Side-chain replacements in a nanobody against CPL3

The target is RNA polymerase II C-terminal domain phosphatase-like 3 (CPL3) from Arabidopsis thaliana.

Target sequence: FASQKLSLVLDIDHTLLNSAKFNEVESRHEEILRKKEEQDREKPYRHLFRFLHMGMWTKLRPGIWNFLEKASKLYELHLYTMGNKLYATEMAKLLDPKGVLFNGRVISKGDDGDPLDGDERVPKSKDLEGVMGMESSVVIIDDSVRVWPQHKMNLIAVERYLYFPCSRRQFGLLGPSLLEL

Starting nanobody, numbered sequentially rather than by an antibody scheme: EVQLVESGGGLVQPGGSLTLSCAASGFTFSDYWLAWYRQAPGKKRELVAGIYSGGSTVYMDSVKGRFTISRDNAKNSVYLQMNSLRAEDTAVYYCARIESSYGESFTDYWGQGTLVTVSS

The two are predicted to dock like this:
């Protein structure tokens, strides 16, 4: 019993990282990103990735590698995203290249929409149904309170991580993105 | 306006082969990820195979080596070649579009499905 860990459920987008499609990035910003990615590639722990096969840029939140290392010693880690399984699988590989953090504990809701209902085409909320263990022993870290209608006492809401200008526009925010600073 | 129309389903014997096709319209096909899902009666819908906009593919473990997803951007079509079919492959197969804008990727449009029955 003494070796049992609490469960830590981690959202992906805007919590651990921020992604943008190639066609969502302006030419002037794409030039900056390519230079930053070249410099970042030479570091032992990368934070900026250009994924040609997915057609997107992904920027990891600062401190993520140290966070995941320390959190894995205290918690049984789960990834839980409103994204679909294809995206979730790629982001899990990115965050866990050795396959030792999540061990298949990756939940994706983006495949669960109703094919016949336009308003319910994509899922709108998360719950702990797919997370093993007692709900009282689960901690959730997510940038969005709205997607957790039932488990707010378990939720630690974090500031949304918005690196790309398109992500700031998605949330109606003015001023420069982190990329532009 | 977005339409995904599956075809090629039918009855096939175990060990047989079948090719599913999906014709897409109403969007810029080459910009999107496509996928095949399946749903057996009383079961949850599951991802079978996916293909990214860049052409790379992903498969569920139980179909690796037996199924091949491909896309033809000139014809706005995605295909699923199914070989060495088994009884557990019996399901309605759905073609689906995956939206990857705005930092998350989710499946937002589905076809009506095509039935595949594997039975002796």
């Amino acid at each position: 019993f003494a070796s049992q860990k609490l469960s830590l459920v981690l959202d992906i987008d805007h919590t651990l990282l921020n992604s943008a499609k190639f066609n969502e990035v302006e030419s002037r910003h794409e030039e900056i990103l390519r230079k930053k990615e070249e410099q970042d590639r030479e570091k032992p722990y990368r934070h900026l990735f250009r994924f040609l096969h997915m057609g997107m840029w992904t920027k990891l939140r600062p401190g993520i590698w140290n966070f995941l290392e320390k959190a894995s010693k205290l918690y049984e880690l789960h990834l839980y995203t409103m994204g679909n399984k294809l995206y979730a699988t790629e982001m899990a590989k990115l965050l866990d290249p050795k396959g030792v953090l999540f061990n298949g504990r990756v939940i994706s809701k983006g495949d669960d929409g109703d094919p016949l209902d336009g308003d319910e085409r994509v899922p709108k909320s998360k719950d702990l149904e797919g997370v093993m263990g007692m709900e009282s022993s689960v901690v959730i870290i997510d940038d969005s309170v709205r997607v957790w209608p039932q488990h707010k006492m378990n939720l630690i809401a974090v500031e949304r991580y918005l690196y790309f200008p398109c992500s700031r526009r998605q949330f109606g925010l003015l001023g420069p993105s982190l990329l532009e600073l | 306006e977005v339409q995904l129309v599956e075809s090629g389903g039918g009855l096939v014997q175990p060990g047989g082969s079948l090719t599913l096709s999906c014709a897409a319209s109403g969007f810029t096909f080459s910009d999107y990820w496509l996928a095949w899902y399946r749903q057996a009666p009383g079961k949850k819908r599951e991802l079978v195979a996916g293909i990214y906009s860049g052409g790379s593919t992903v498969y569920m473990d139980s179909v690796k080596g037996r199924f091949t997803i491909s896309r033809d951007n000139a014809k706005n079509s995605v295909y699923l070649q199914m070989n060495s079919l088994r009884a557990e492959d019996t399901a309605v197969y759905y073609c689906a579009r995956i939206e990857s804008s705005y930092g998350e990727s989710f499946t937002d449009y589905w076809g009506q499905g095509t039935l595949v029955t594997v039975s002796s």

Nothing here is measured in an assay; all structures and effects on binding are computed.

1. With I98V, S100Y and S105G in the binder's CDR3, predicted association is disfavored relative to the parent, here the starting design. Tyr100 keeps serine's contact with target Lys21 and adds Ser19, Met56 and Tyr87. However, Val98 loses target Leu86, and Gly105 has no side chain to lay against target Tyr87. Those losses or the tyrosine's bulk may outweigh the added contacts.

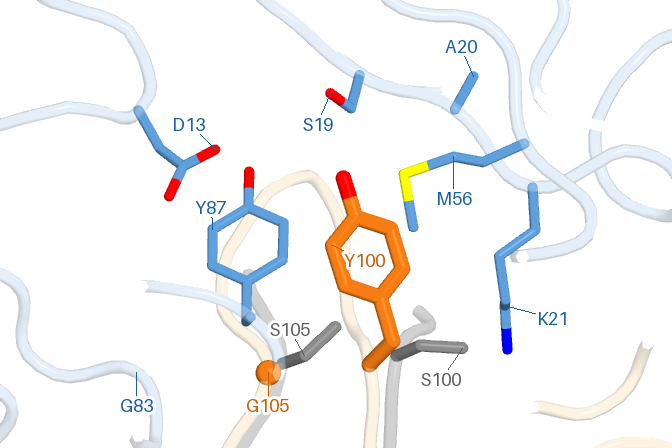
S100Y and S105G near target Lys21, Met56 and Tyr87, with old side chains gray, new ones orange and target residues blue. The close-ups each come from a single predicted structure, whose polar contacts are dashed; some don't hold up in repeat predictions, and the text doesn't count them.

2. For V58L in CDR2 with I98N, computed binding is essentially unaltered, so the parent stays. The longer Leu58 reaches target Thr89 as well as Leu86. Asn98 trades packing against target Asn84 and Leu86 for a hydrogen bond to Asn84. A gain and a loss may cancel, or both changes may matter little.

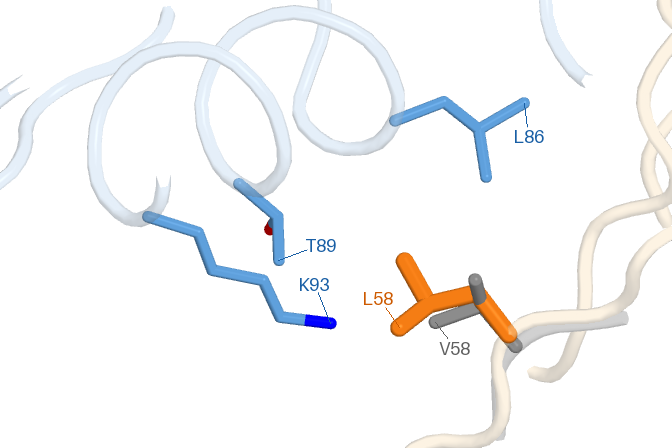
V58L beside target Leu86 and Thr89.

3. Assessed alone, I98V gives a mutant predicted to perform like the parent, and it is not kept. Valine, one carbon shorter, still touches target Asn84 but no longer Leu86. That contact appears dispensable, which suggests that the first mutant's decline involves its other replacements.

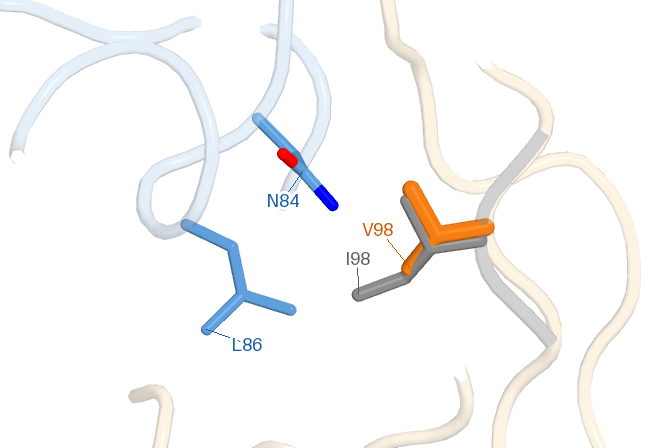
I98V beside target Asn84 and Leu86.

4. If V58Y, S100I and S105G are applied, binding is predicted to rise sharply, and this mutant becomes the parent. The Tyr58 ring spans target Leu86 and Thr89, where valine meets only Leu86. Ile100 adds nonpolar contact with target Met56 while keeping Lys21. Gly105 leaves target Tyr87 but retains the backbone hydrogen bond to Asn84. Broader packing at 58 and 100 plausibly helps, though no replacement is isolated.

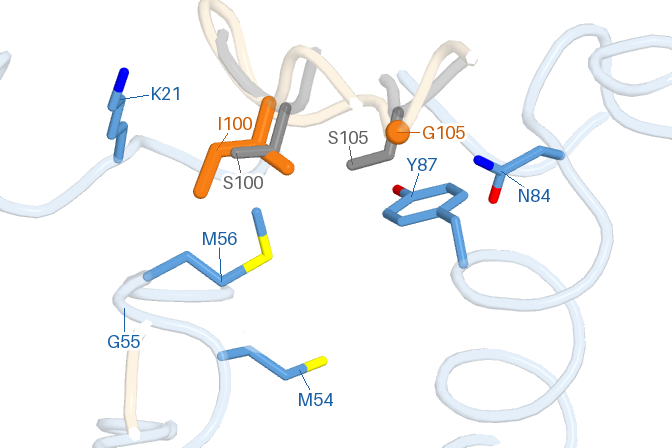
S105G and S100I near target Lys21, Met56, Asn84 and Tyr87.

5. With I98V, I100S and S101N, the modelled complex seems more loosely bound, and the parent stands. Ser100 gives up target Met56, and Val98 gives up target Leu86. Asn101 hydrogen-bonds to target Lys21 and rests against Glu24, both of which serine only grazes. Since I98V alone is neutral in an earlier parent, shrinking residue 100 is a reasonable suspect, although Asn101 may also carry a cost.

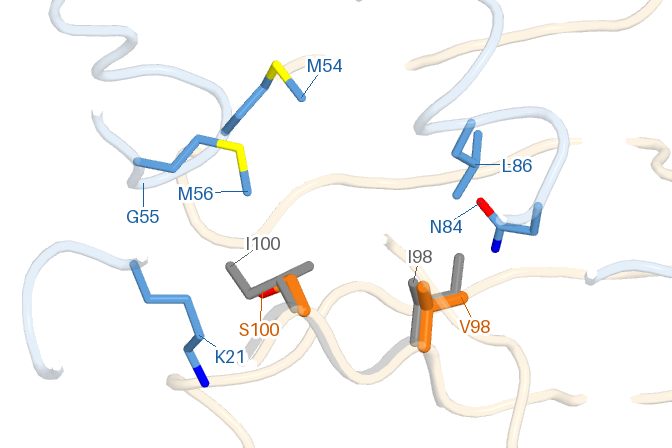
I100S and I98V near target Lys21, Met56, Asn84 and Leu86.

6. The mutant carrying Y58W, Y102F and F106Y is predicted to bind slightly more loosely than the parent and is set aside. Each new ring gains packing: Trp58 on target Lys85, Phe102 on target Phe171, and Tyr106 on target Met82 and Val122. Elsewhere, binder Arg45 loses hydrogen bonds to the target backbone at Asp111 and Gly113, Ile100 leaves target Met56, and Glu104 approaches the like-charged target Asp11. These indirect shifts may offset the gains.

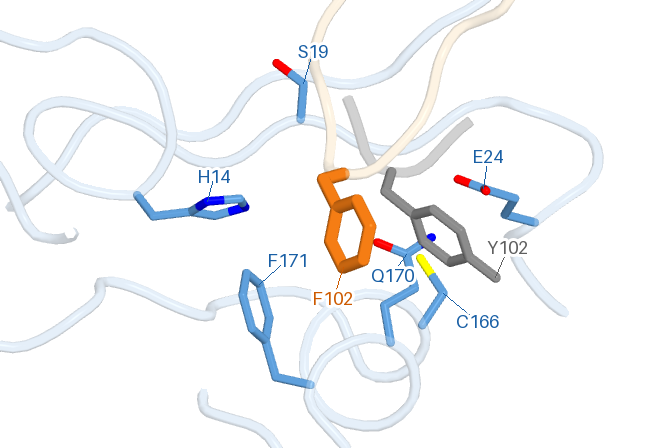
Y102F near target His14, Glu24, Gln170 and Phe171.

7. For the binder carrying I100T, predicted association is on par with the parent, which is retained. Threonine loses packing against target Lys21 but keeps Met56. Both side chains branch at the beta carbon, so a compact branched shape may be enough here, even with a hydroxyl.

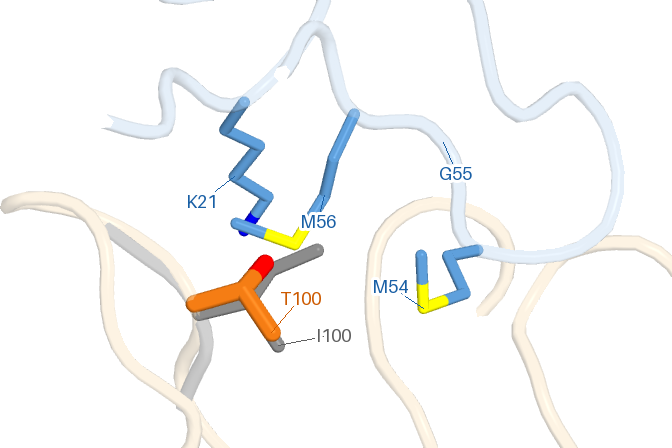
I100T beside target Lys21 and Met56.

8. For S53T, M60D, I100T and F106Y, computed binding is slightly tighter, and all four pass into the new parent. In CDR2, Thr53 keeps serine's hydrogen bond to the backbone of target Met54 and adds one to Gly55. Framework Asp60 brushes the oppositely charged target Lys85, whereas methionine has no steady partner. Thr100 holds target Met56, and Tyr106, like phenylalanine, only skims the target. The polar additions may help, but their shares are unresolved.

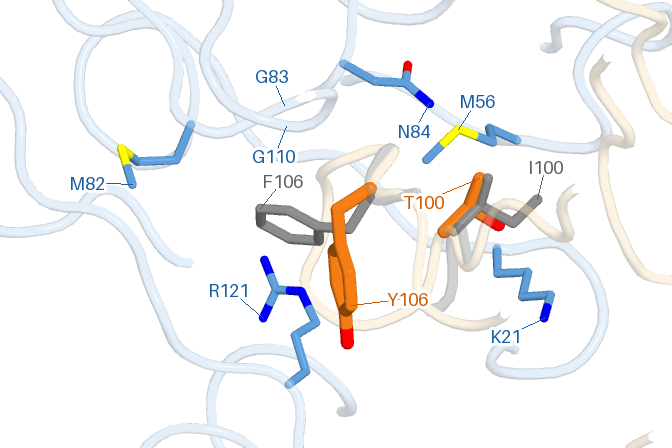
I100T and F106Y near target Lys21, Met56, Met82 and Asn84.

9. Assessed by itself, Y58W is predicted to match the parent and is not adopted. Tryptophan covers the same target residues as tyrosine: Lys85, Leu86 and Thr89. Binder Tyr106 and Tyr109 gain contact with target Val122 and Arg121 respectively, while Thr100 slips off target Met56. The target helix seems to accept either ring.

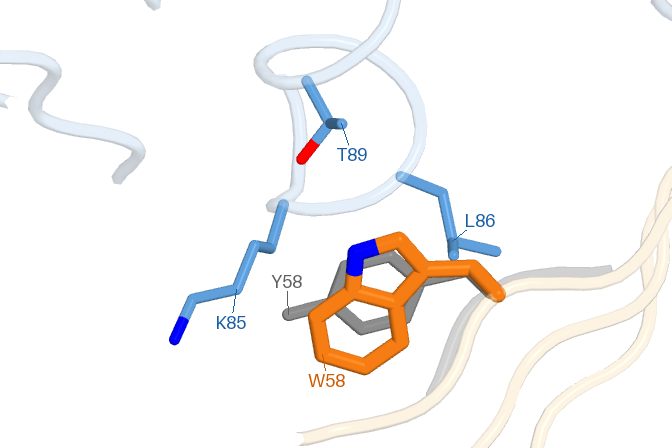
Y58W against target Lys85, Leu86 and Thr89.

10. If T53S, Y58W and Y102F are applied, binding is expected to stay flat, leaving the parent in place. Ser53 drops the hydrogen bond to target Gly55, and Trp58 covers the same helical patch as before. Phe102 still lies against target Gln170, and its backbone bonds to target Glu24. The Tyr102 hydroxyl therefore looks unnecessary in this combination.

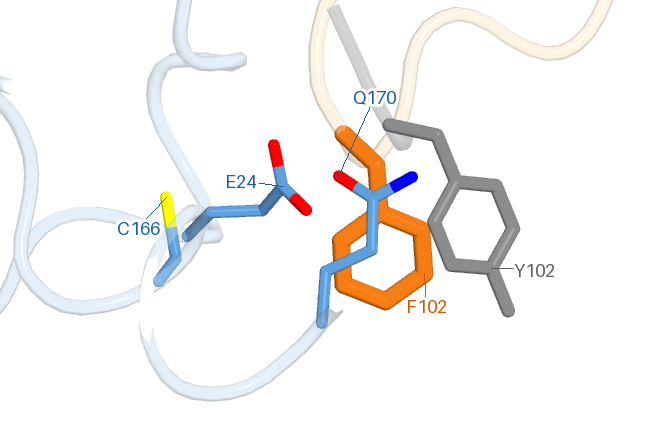
Y102F near target Glu24 and Gln170.

11. With D31E, T53S, Y58W and Y109V, the modelled complex seems slightly more tightly bound, making this mutant the parent. In CDR1, the longer Glu31 keeps aspartate's hydrogen bond to target Asn23 and adds packing there. Trp58 now hydrogen-bonds to target Thr89, and binder Arg45 regains the backbone of target Asp111. Ser53 again loses target Gly55, while neither side chain at 109 has a steady partner. Y58W alone is neutral, so the gain seems to need other members of this set.

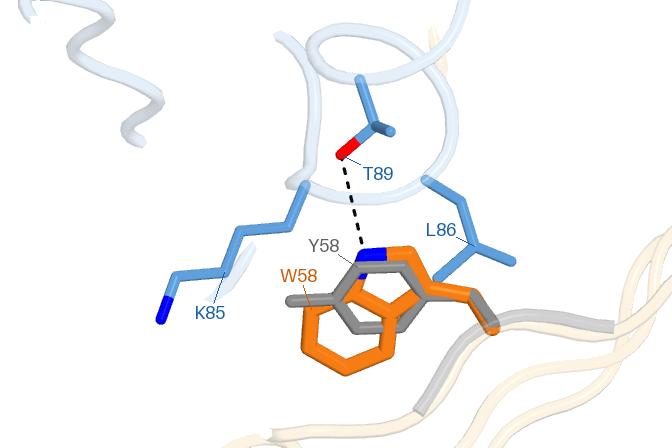
Y58W beside target Lys85, Leu86 and Thr89.

12. The mutant with E31D, S56D and I98T is predicted to bind about as well as the parent and is not carried forward. Asp31 loses packing on target Asn23 but keeps the hydrogen bond, and its backbone bonds to target Lys21. Asp56 touches target His53 as serine does, and Thr98 swaps packing on target Asn84 for a hydrogen bond. Binder Trp58 loses its bond to target Thr89. These exchanges appear to balance.

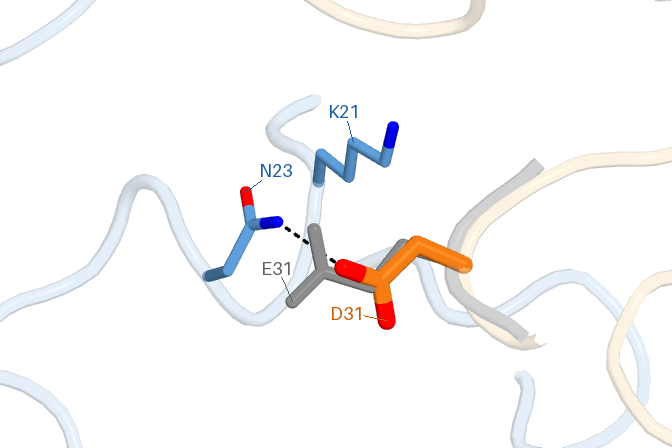
E31D beside target Lys21 and Asn23.

13. For the binder carrying S53N and E104N, predicted association is disfavored, so the parent remains. Asn53 loses serine's hydrogen bond to the backbone of target Met54. Asn104 removes a negative charge near target Asp13, which might be expected to help, but it also forfeits glutamate's packing on Asp13 and Gly83. Lost fit at either position may outweigh any relief from repulsion.

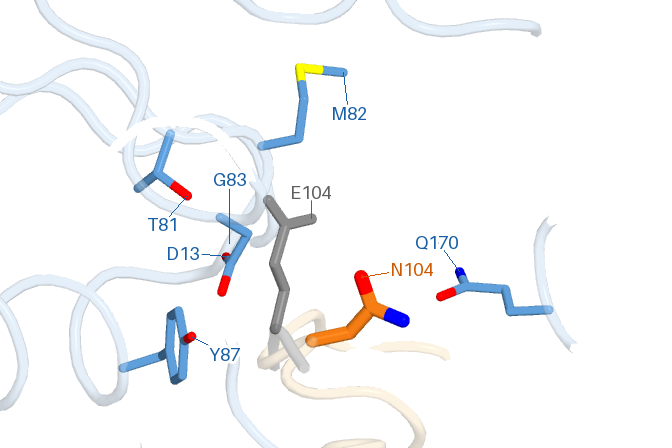
E104N near target Asp13, Gly83 and Tyr87.

14. For I51V and Y52M in CDR2, computed binding is about unchanged, and neither is kept. Binder residue 51 scarcely reaches target Leu86 in either form. Met52 preserves tyrosine's packing against target His53, Met54, Leu86 and Glu90 without its hydrogen bonds to Glu90 and the Leu86 backbone. Filling this space may matter more than those bonds, though a new salt bridge from binder Asp60 to target Lys85 could compensate.

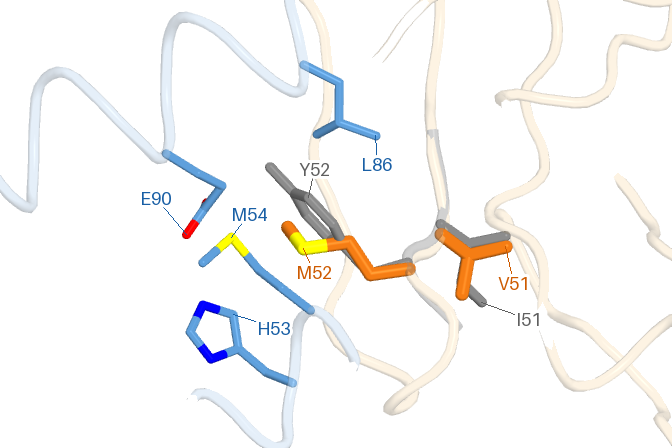
Y52M and I51V near target His53, Met54, Leu86 and Glu90.

The best design overall is mutant 11, predicted with a confident interface to bind far better than the start. It carries D31E, V58W, M60D, S100T, S105G, F106Y and Y109V.

Final sequence: EVQLVESGGGLVQPGGSLTLSCAASGFTFSEYWLAWYRQAPGKKRELVAGIYSGGSTWYDDSVKGRFTISRDNAKNSVYLQMNSLRAEDTAVYYCARIETSYGEGYTDVWGQGTLVTVSS

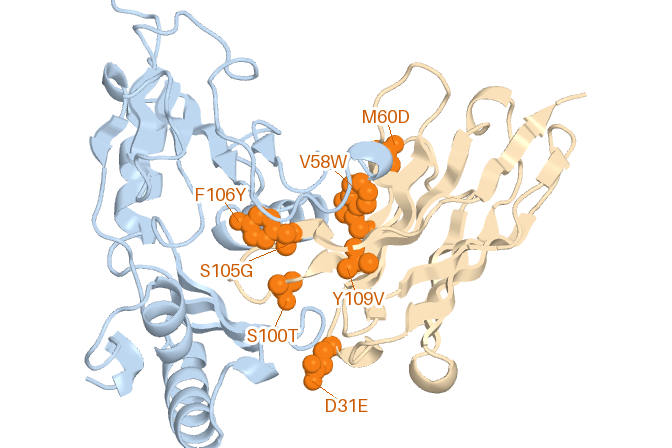
The final complex, with the target pale blue, the binder pale orange and side chains that differ from the start as orange spheres.

The predictions favor a binder that covers two target patches, His53 to Met56 and Asn84 to Glu90. The largest gain combines an aromatic ring at binder position 58, a beta-branched residue at 100 and glycine at 105. Tyrosine or tryptophan serves at 58, against target Leu86 and Thr89, and isoleucine or threonine serves at 100, beside target Met56. Binder Trp33 and Tyr52 bridge the two patches, Tyr37 and Arg45 hold the target's Asp111 loop, and Glu99 pairs with target Lys21. Of those five, only Tyr52 is varied, and methionine appears acceptable there.

The predictions also favor serine or threonine at binder position 53, bonding to the target backbone, while position 98 tolerates several compact side chains. The replacements to be wary of are serine or tyrosine at 100 and asparagine at 53, 101 or 104, although each is judged only alongside other changes. Neither adding contacts nor removing a like charge guarantees tighter predicted binding.